Q: The target is an FMN-dependent NADH-azoreductase from Paenibacillaceae: MKVMVLSGSSRPNSNTRGLAKEVCAHLEQQKVDVLFFDVGINELPIYKGGEDMEHPEVKRLQRYAEEADAFFVCTPEYHSGMSGALKNALDFLHGDHFRGKPVMIAAVGGGGKGGINALNNLRTVLRGVYALVLSDQYVTDMSCYNDRCELVHDDSRTRLKEMVCELLRVTKALKQS
The starting binder is an antibody Fv, numbered sequentially along each chain: VH: QVQLVQSGAEVKKPGSSVKVSCKASGGSINQFAVSWVRQAPGQGLEWMGWILPVFDKTNYAQKFQGRVIITADESSNTAYMELNSLKSEDTAVYYCAKVYSEGYRLLGYFGSSRMDIWGQGTMVTVSS VL: DIVLTQTPLSLPVSLGDQASISCRSSQSLLRDKGSNYLHWYLQKPGQSPKLLIYKASLQYSGVPDRFSGSGSGTDFTLKISRVEAEDLGVYFCSQDLNPESPTFGAGTKLELK

Structure prediction before any mutation:
């Protein structure tokens, strides 16, 4: 079983990467093959309708999405939406990458109810590429992370573990049918 | 394309330590694992360990456990290998190399430790 | 540790010859789905090693077609169909069946007669 984990922040120091790394740690504990793609490390060109399909990072992104059985997508909330860098990565993907595959989503917000709008925006985009976006989701805020952008909030770490377990349960059930 | 440039040759006394640097250009050190391999004069290749910087994960060959420390500094895009308690048998050329991660693992974590881009090598001579 | 035994240790050739180098593993390097975790490097005099062949038979980018790899399980071969001067040096096989404990063969020196 292969799960693609997308980290959707292009910032050099990112709580979104910290969120994605926590998800990766839980997947590894379950002995799942992790395909980690981070838009701040794996820099993509701006999508221009297919001109850049030979770009090494575009090839990596598409290969990971093709081979993944499931996805866990992490985004910051920028201006009530997902990051532009994440949206750009998704613009290089299409329905054949996502169709019939479960997707779990989580966000880093600024506090209060910050992050929910990014997740609603992301659900709209993922529906557009036929992803099976699961009903569970989670929002962390800046207080959940230490100064090295590591997720240290115990309740959040427990919740993400539960979400990973649910993603794997659904993925296994779909592969058996 | 990624390039790896290593620090210059060093002459060391037995019992001392050496720290070799490996600076990446043409790509972020967070995009791959960095492996360290040495070659004694006239001899073959010996793997020492690797680091996966984005996850701050290291793995060391059993022979070097307790003597080698591999680190990375993301801000300078540089990996380091420190070898302690030097002996004359540690006289060798030390290479850093990028793990070739074509396939399923972005970070070279699972399924591969083969190396495609090598630094130029750093000669470390240990003599009394 | 997985031991790789290379033969011969020295291979004298003339330019234009075919050359064949063997690597034998103490354990099978074949994983599920048919991949063999054996790789070939060339180290030219005074240079760093360079990757030639990975997963037994796949050519790395920019490697001339005269280099080919074959074999499966425990027995592997690197062939050079027509040796050129730039092919002289030491050839190492390597395995990474467990990527946390890779090993190398002792090397085969390809040299002029």
């Amino acid at each position: 079983m292969k799960v693609m984990v997308l980290s959707g922040s292009s910032r050099p120091n990112s709580n979104t990467r910290g969120l994605a790394k926590e998800v990766c740690a839980h997947l590894e504990q379950q002995k799942v093959d992790v395909l980690f793609f981070d838009v701040g490390i794996n820099e993509l060109p701006i999508y221009k309708g297919g001109e850049d399909m030979e770009h090494p990072e575009v090839k990596r992104l598409q290969r990971y999405a093709e081979e993944a059985d499931a996805f866990f997508v992490c985004t910051p909330e920028y201006h009530s939406g997902m990051s532009g860098a994440l949206k750009n990565a998704l613009d290089f993907l299409h329905g054949d990458h996502f169709r019939g595959k479960p997707v779990m989503i989580a966000a880093v917000g600024g506090g209060g109810k910050g992050g929910i709008n990014a997740l609603n925006n992301l659900r709209t985009v993922l529906r557009g590429v036929y992803a099976l976006v699961l009903s569970d989701q989670y929002v962390t805020d800046m207080s959940c992370y230490n100064d090295r952008c590591e997720l240290v909030h115990d309740d959040s770490r427990t919740r993400l573990k539960e979400m990973v377990c649910e993603l794997l349960r659904v993925t296994k059930a779909l592969k058996q049918s | 394309q990624v390039q790896l440039v290593q620090s210059g040759a060093e002459v060391k006394k037995p019992g001392s330590s050496v720290k070799v640097s490996c600076k990446a250009s043409g790509g972020s050190i967070n995009q791959f694992a960095v492996s360290w391999v040495r070659q004694a004069p006239g001899q073959g290749l010996e793997w020492m360990g690797w680091i996966l910087p984005v996850f701050d994960k290291t793995n060391y060959a059993q022979k070097f456990q307790g003597r080698v420390i591999i680190t990375a500094d993301e801000s300078s895009n540089t990996a380091y290998m420190e070898l302690n308690s030097l002996k004359s048998e540690d006289t060798a050329v030390y290479y850093c190399a990028k793990v070739y991660s074509e396939g399923y693992r972005l970070l070279g974590y699972f399924g591969s430790s083969r190396m495609d881009i090598w630094g130029q090598g750093t000669m470390v001579t240990v003599s009394s | 540790d997985i031991v790789l035994t290379q033969t011969p240790l020295s291979l004298p050739v003339s330019l234009g010859d075919q050359a064949s180098i063997s690597c034998r593993s103490s354990q099978s390097l074949l994983r599920d789905k048919g991949s063999n975790y054996l790789h070939w490097y060339l180290q030219k005099p005074g240079q760093s090693p360079k990757l030639l062949i990975y997963k037994a038979s796949l050519q790395y980018s920019g490697v001339p077609d005269r280099f080919s790899g074959s074999g499966s399980g425990t027995d592997f071969t690197l062939k050079i169909s027509r040796v050129e001067a730039e092919d002289l040096g030491v050839y190492f096989c390597s395995q990474d069946l467990n990527p946390e404990s890779p090993t190398f063969g002792a090397g085969t020196k390809l040299e002029l007669k």
Where do they meet?

A: The site spans target strand residues D33 to F36, neighboring helices and the loop carrying I41. Heavy-chain N30, Q31 and V54 lie against target I41, heavy-chain F55 against target K21, C24 and F36, and heavy-chain R105 and F110 against target D33. Nothing here is measured: all structures and binding effects come from a model.

Q: What does heavy-chain R105M do in CDR-H3?

A: It is predicted to boost binding and becomes the baseline. Arginine's salt bridge with target D33 goes, while methionine rests against target F36 and its backbone hydrogen-bonds to target Y64. The pose shifts, bringing heavy-chain G103 and Y104 to the target's R60–Y64 helix and separating heavy-chain's partner, at light-chain K33, from the likewise positive target K2. These gains apparently outweigh the lost bridge.

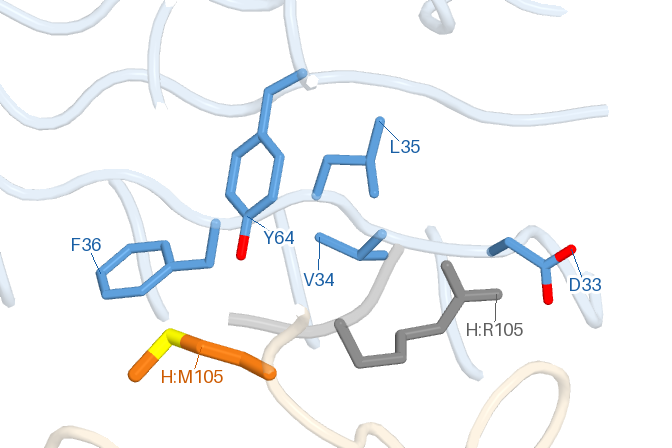
Heavy-chain R105M near target D33, F36 and Y64, with the old side chain gray, the new one orange and target residues blue. Dashes in these pictures mark polar contacts in a single prediction; a bond that most other predictions lack is treated as absent in the text.

Q: And heavy-chain L107K, in the same loop?

A: Predicted affinity decreases. Leucine lies against target V34, whereas lysine only grazes target E28. The pose moves, and although heavy-chain L106 takes over at V34, heavy-chain G103 and Y104 lose contacts with the helix. A charge seems a poor substitute for this hydrophobic contact.

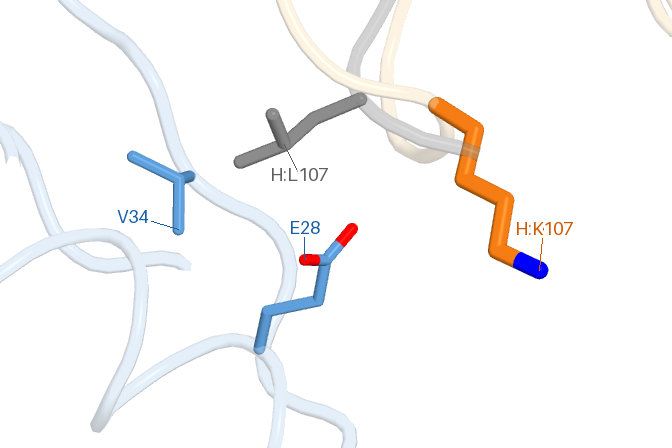
Heavy-chain L107K with target E28 and V34.

Q: What about heavy-chain S28T/G103Y?

A: Predicted binding is about the same, so the baseline stays. Threonine in CDR-H1 brushes target I41. Tyrosine leans on target R63, but glycine's backbone hydrogen bonds to target R60, R63 and Y64 disappear, as does heavy-chain Y104's contact with R63. Gains and losses may cancel.

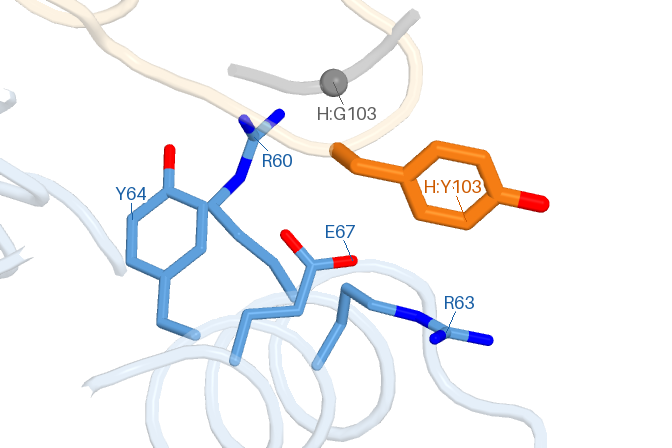
Heavy-chain G103Y with target R60, R63, Y64 and E67.

Q: How does heavy-chain Y109K fare?

A: It is computed to be roughly neutral and is not kept. Tyrosine sits against target D33, while lysine hardly reaches it and forms no salt bridge. The ring's contact probably contributes little.

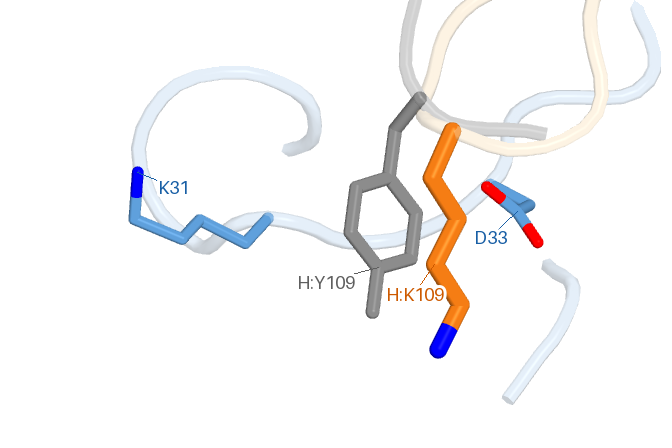
Heavy-chain Y109K with target K31 and D33.

Q: What happens with heavy-chain N30L and light-chain L97Y together?

A: Predicted affinity increases greatly, making this design the baseline. Leucine keeps asparagine's contact with target I41, plausibly as a better hydrophobic match, and heavy-chain framework residue E74 gains a salt bridge with target R17. Light-chain position 97, in CDR-L3, has no lasting target contact before or after. Neither mutation appears alone, so the credit cannot be divided.

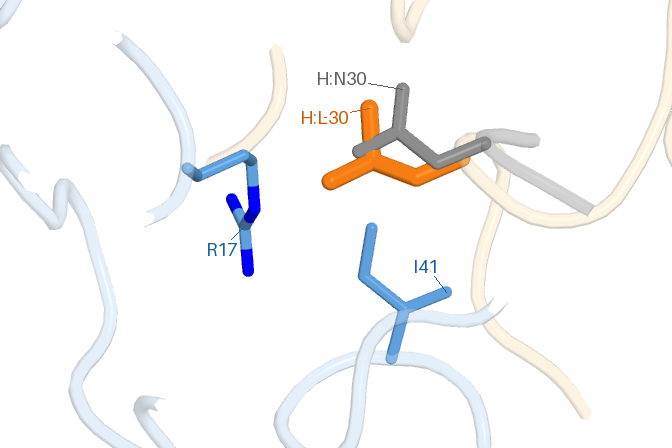
Heavy-chain N30L with target R17 and I41.

Q: And heavy-chain D56K/Y104E?

A: The pair is predicted to diminish binding severely, and the model cannot place the antibody reliably. In the baseline, D56 in CDR-H2 forms a salt bridge with target K21, while Y104 lies across target L35, R63, Y64 and E67, hydrogen-bonding to R63 and E67. Each mutation could bring like charges together, lysine near K21 and glutamate near E67.

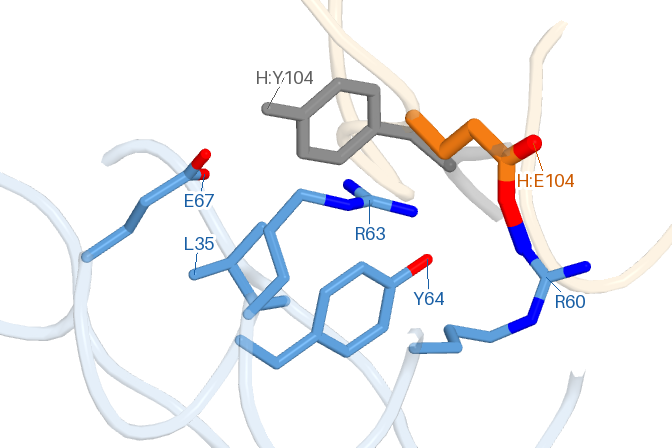
Heavy-chain Y104E with target L35, R63, Y64 and E67.

Q: What comes of heavy-chain Y104F/G108R?

A: This design is computed to be unfavorable. Phenylalanine covers the same target residues as tyrosine but lacks the hydrogen bonds to R63 and E67. Arginine, like glycine, only skims target E28. The missing hydroxyl may be the cost, though arginine could also disturb the loop.

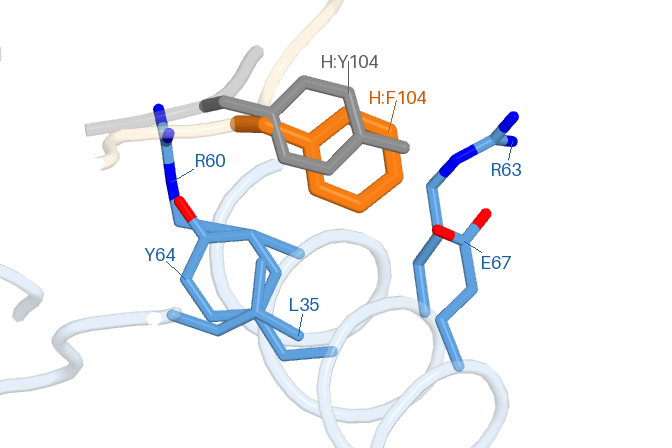
Heavy-chain Y104F with target L35, R63, Y64 and E67.

Q: How about heavy-chain V54T/L107V?

A: Predicted affinity decreases. Threonine in CDR-H2 retains valine's backbone hydrogen bond to target K21 and its contact with target F36. The valine at 107 keeps target V34 and adds C24 and E28. The contacts do not explain the decline.

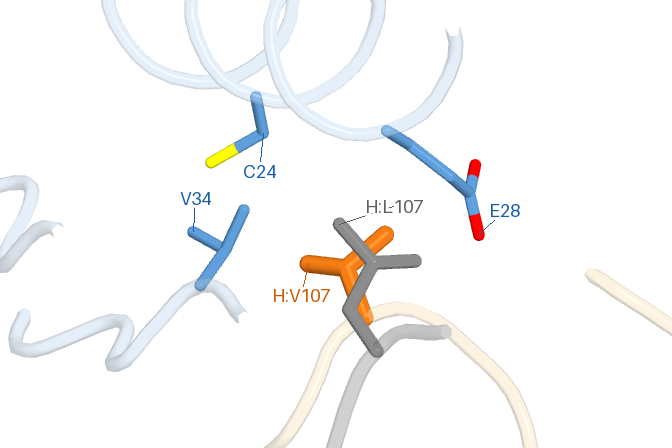
Heavy-chain L107V with target C24, E28 and V34.

Q: What does heavy-chain Y104L do alone?

A: It is predicted to diminish binding. Leucine holds target L35 but gives up R63, Y64 and E67, and heavy-chain M105 loses its backbone hydrogen bond to target Y64. This pose seems to need tyrosine's reach and polar tip, beyond mere hydrophobicity.

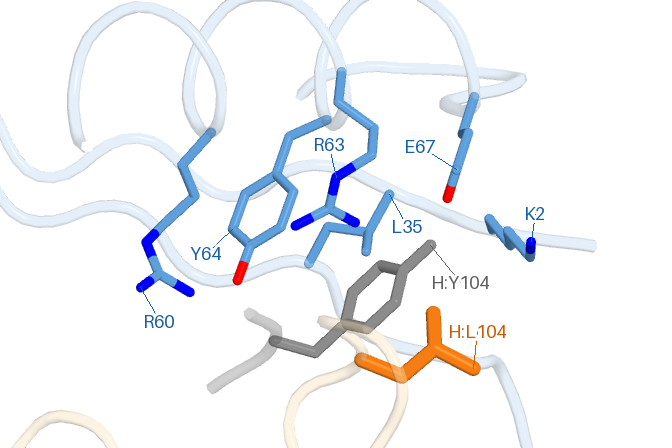
Heavy-chain Y104L with target L35, R63, Y64 and E67.

Q: And heavy-chain S28T with light-chain S35N?

A: Predicted affinity hardly moves, and neither mutation is kept. Threonine adds only a glancing touch on target I41, and light-chain position 35 in CDR-L1 makes no stable contact either way. Both seem peripheral.

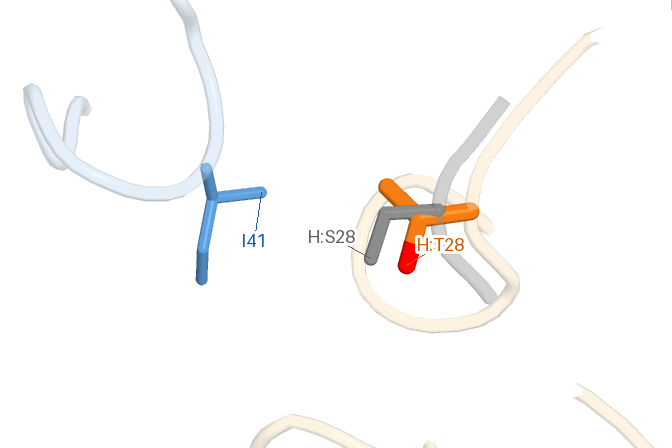
Heavy-chain S28T with target I41.

Q: What is the effect of heavy-chain V54Q/F110Y?

A: It is computed to be highly unfavorable, with no dependable binding arrangement. In the baseline, V54 sits between target K21 and F36, and F110 rests against target D33. Longer, polar glutamine may fit poorly beside F36, but the added hydroxyl at 110 cannot be ruled out.

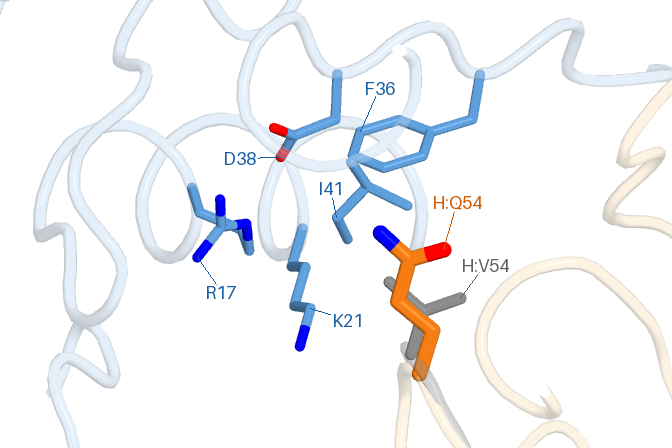
Heavy-chain V54Q with target K21, F36 and I41.

Q: And heavy-chain F55D/Y109I?

A: Predicted affinity decreases sharply, and the placement becomes uncertain. The baseline's F55 covers target K21, C24 and F36, and its Y109 meets target D33. Since position 109 tolerates lysine, a charge on the largely nonpolar patch under F55 is the likelier cause, though unproven.

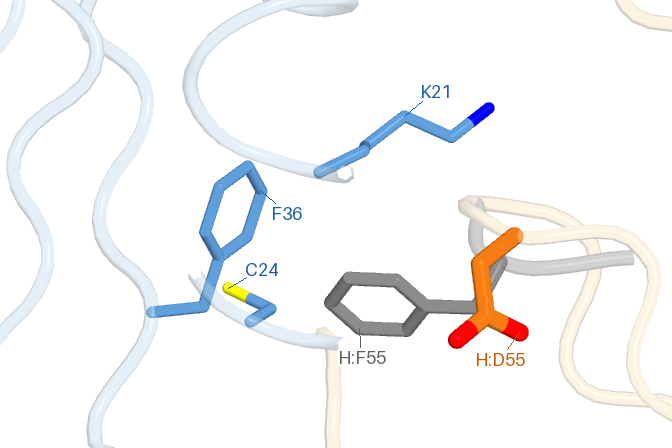
Heavy-chain F55D, with the variant laid onto the earlier design's pose, beside target K21, C24 and F36.

Q: What about heavy-chain G103Y/G111S?

A: This design is predicted to boost binding greatly and becomes the baseline. Glycine 103 offers backbone hydrogen bonds to target R60 and Y64; tyrosine instead spreads over target L35, R63, Y64 and E67, the surface heavy-chain Y104 occupied. In the shifted pose, Y104 moves against target R60, heavy-chain Q31 gains a backbone hydrogen bond to R60, and heavy-chain F55 leaves target K21 and C24.

Position 111 makes no persistent contact, though serine might shape the loop. G103Y brings no predicted gain alongside S28T on the earlier baseline, so its value may depend on context.

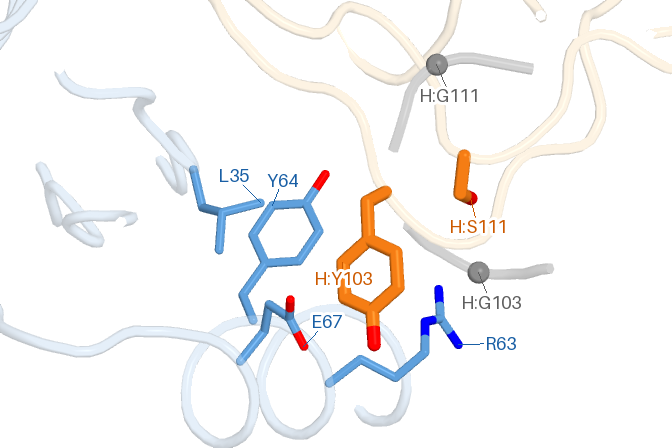
Heavy-chain G103Y/G111S, with the old binder laid onto the new pose, beside target L35, R63, Y64 and E67.

Q: How does heavy-chain Q31Y/Y104S fare?

A: Predicted affinity decreases steeply, and no trustworthy pose emerges. The baseline's Q31 lies against target I41 and hydrogen-bonds to its backbone, while Y104 leans on target R60. Tyrosine may be unable to reproduce glutamine's bond, and serine offers R60 little surface, so either could be responsible.

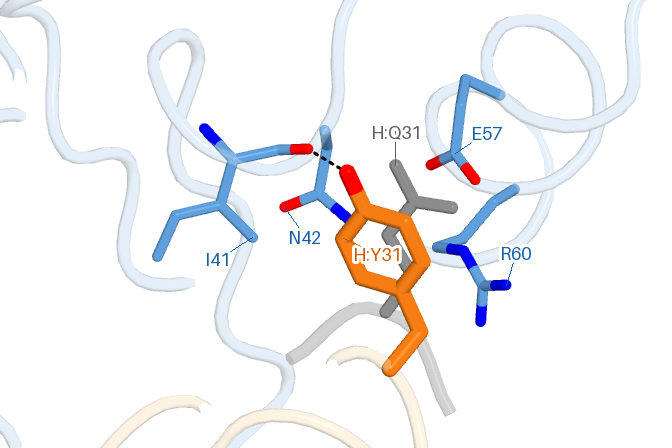
Heavy-chain Q31Y with target I41, N42, E57 and R60.

Q: And heavy-chain S28D/L106Y?

A: The pair is computed to be strongly unfavorable, leaving the pose unresolved. S28 only brushes target I41, but L106 nestles among target C24, E28 and V34, with backbone hydrogen bonds to D33 and V34. A bulky ring might disrupt that fit, although aspartate's share is unknown.

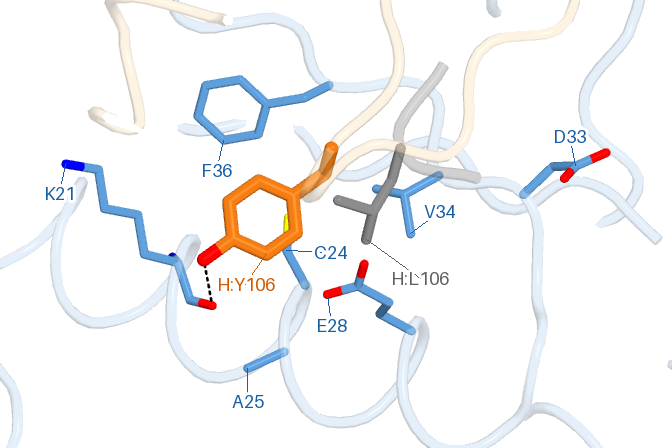
Heavy-chain L106Y with target C24, E28, D33 and V34.

Q: What does heavy-chain E102L/L106F do?

A: It is predicted to diminish binding greatly. Leucine 102 still meets target R63 but lacks glutamate's backbone hydrogen bond to it. Phenylalanine 106 only skims target E28 and V34, losing C24 and the bonds to the strand, and heavy-chain Y104, M105 and L107 also lose contacts. This again suggests that a ring fits poorly at 106, without isolating it.

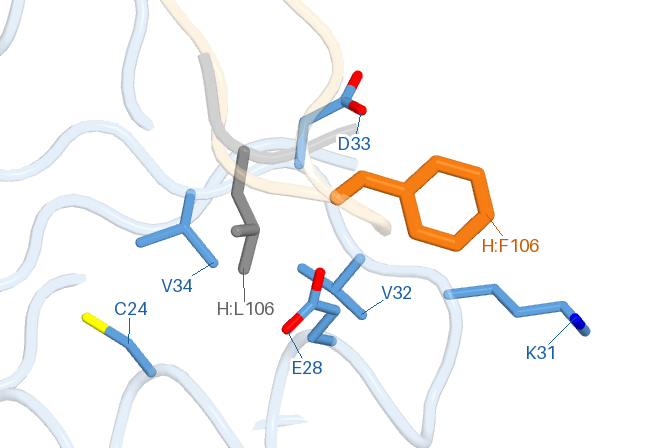
Heavy-chain L106F with target C24, E28, D33 and V34.

Q: And heavy-chain V54M/M105N?

A: Predicted affinity decreases heavily, with no reliable placement. In the baseline, V54 meets target K21 and F36, and M105 lies along target K2 and D33. Methionine may be too long at 54, or asparagine too short and polar at 105.

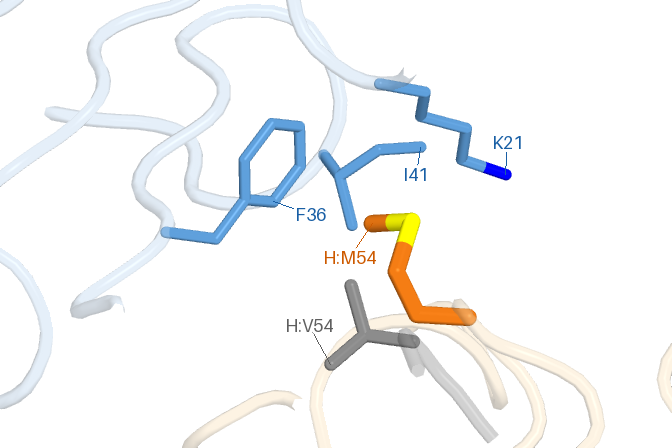
Heavy-chain V54M with target K21, F36 and I41.

Q: Which design is best overall?

A: The one carrying heavy-chain N30L/G103Y/R105M/G111S and light-chain L97Y. Its predicted binding is far stronger than the starting antibody's, and its interface is modelled with confidence.

Its sequence is: VH: QVQLVQSGAEVKKPGSSVKVSCKASGGSILQFAVSWVRQAPGQGLEWMGWILPVFDKTNYAQKFQGRVIITADESSNTAYMELNSLKSEDTAVYYCAKVYSEYYMLLGYFSSSRMDIWGQGTMVTVSS VL: DIVLTQTPLSLPVSLGDQASISCRSSQSLLRDKGSNYLHWYLQKPGQSPKLLIYKASLQYSGVPDRFSGSGSGTDFTLKISRVEAEDLGVYFCSQDYNPESPTFGAGTKLELK

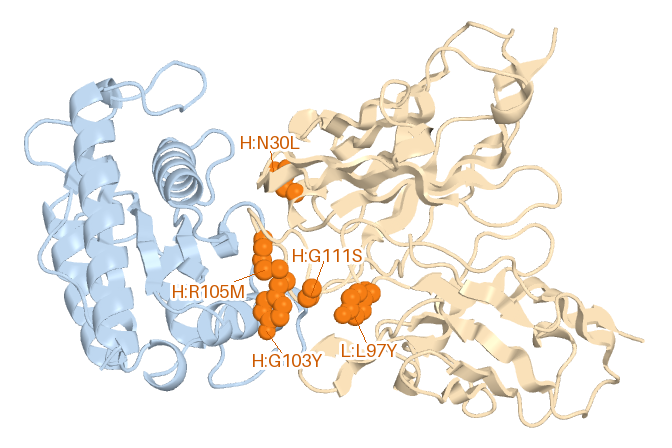
The whole final complex, with the target pale blue, the binder pale orange and side chains that differ from the start as orange spheres.

Q: What does this target want from a binder?

A: The predictions favor a heavy-chain interface centered on CDR-H3. Tyrosines at 103 and 104 cover target L35 and the helix from R60 to E67, with heavy-chain E102 beside target R63. Methionine is preferred to arginine at 105. Leucines at 106 and 107 fit around target C24, E28 and K31 to V34, while the backbone of heavy-chain 106 to 108 hydrogen-bonds to the target strand.

Around that core, the favored design sets heavy-chain L30 and Q31 against target I41, and compact V54 and aromatic F55 against target F36. Heavy-chain K57 and E74 form salt bridges with target E28 and R17.

The predictions argue against lysine at heavy-chain 107 and against shrinking Y104. Less certainly, because those mutations come in pairs, they discourage rings at 106, longer or polar side chains at 54, and a charge at 55. Fitted nonpolar surfaces and backbone hydrogen bonds appear more useful here than simply adding a charge near an opposite one.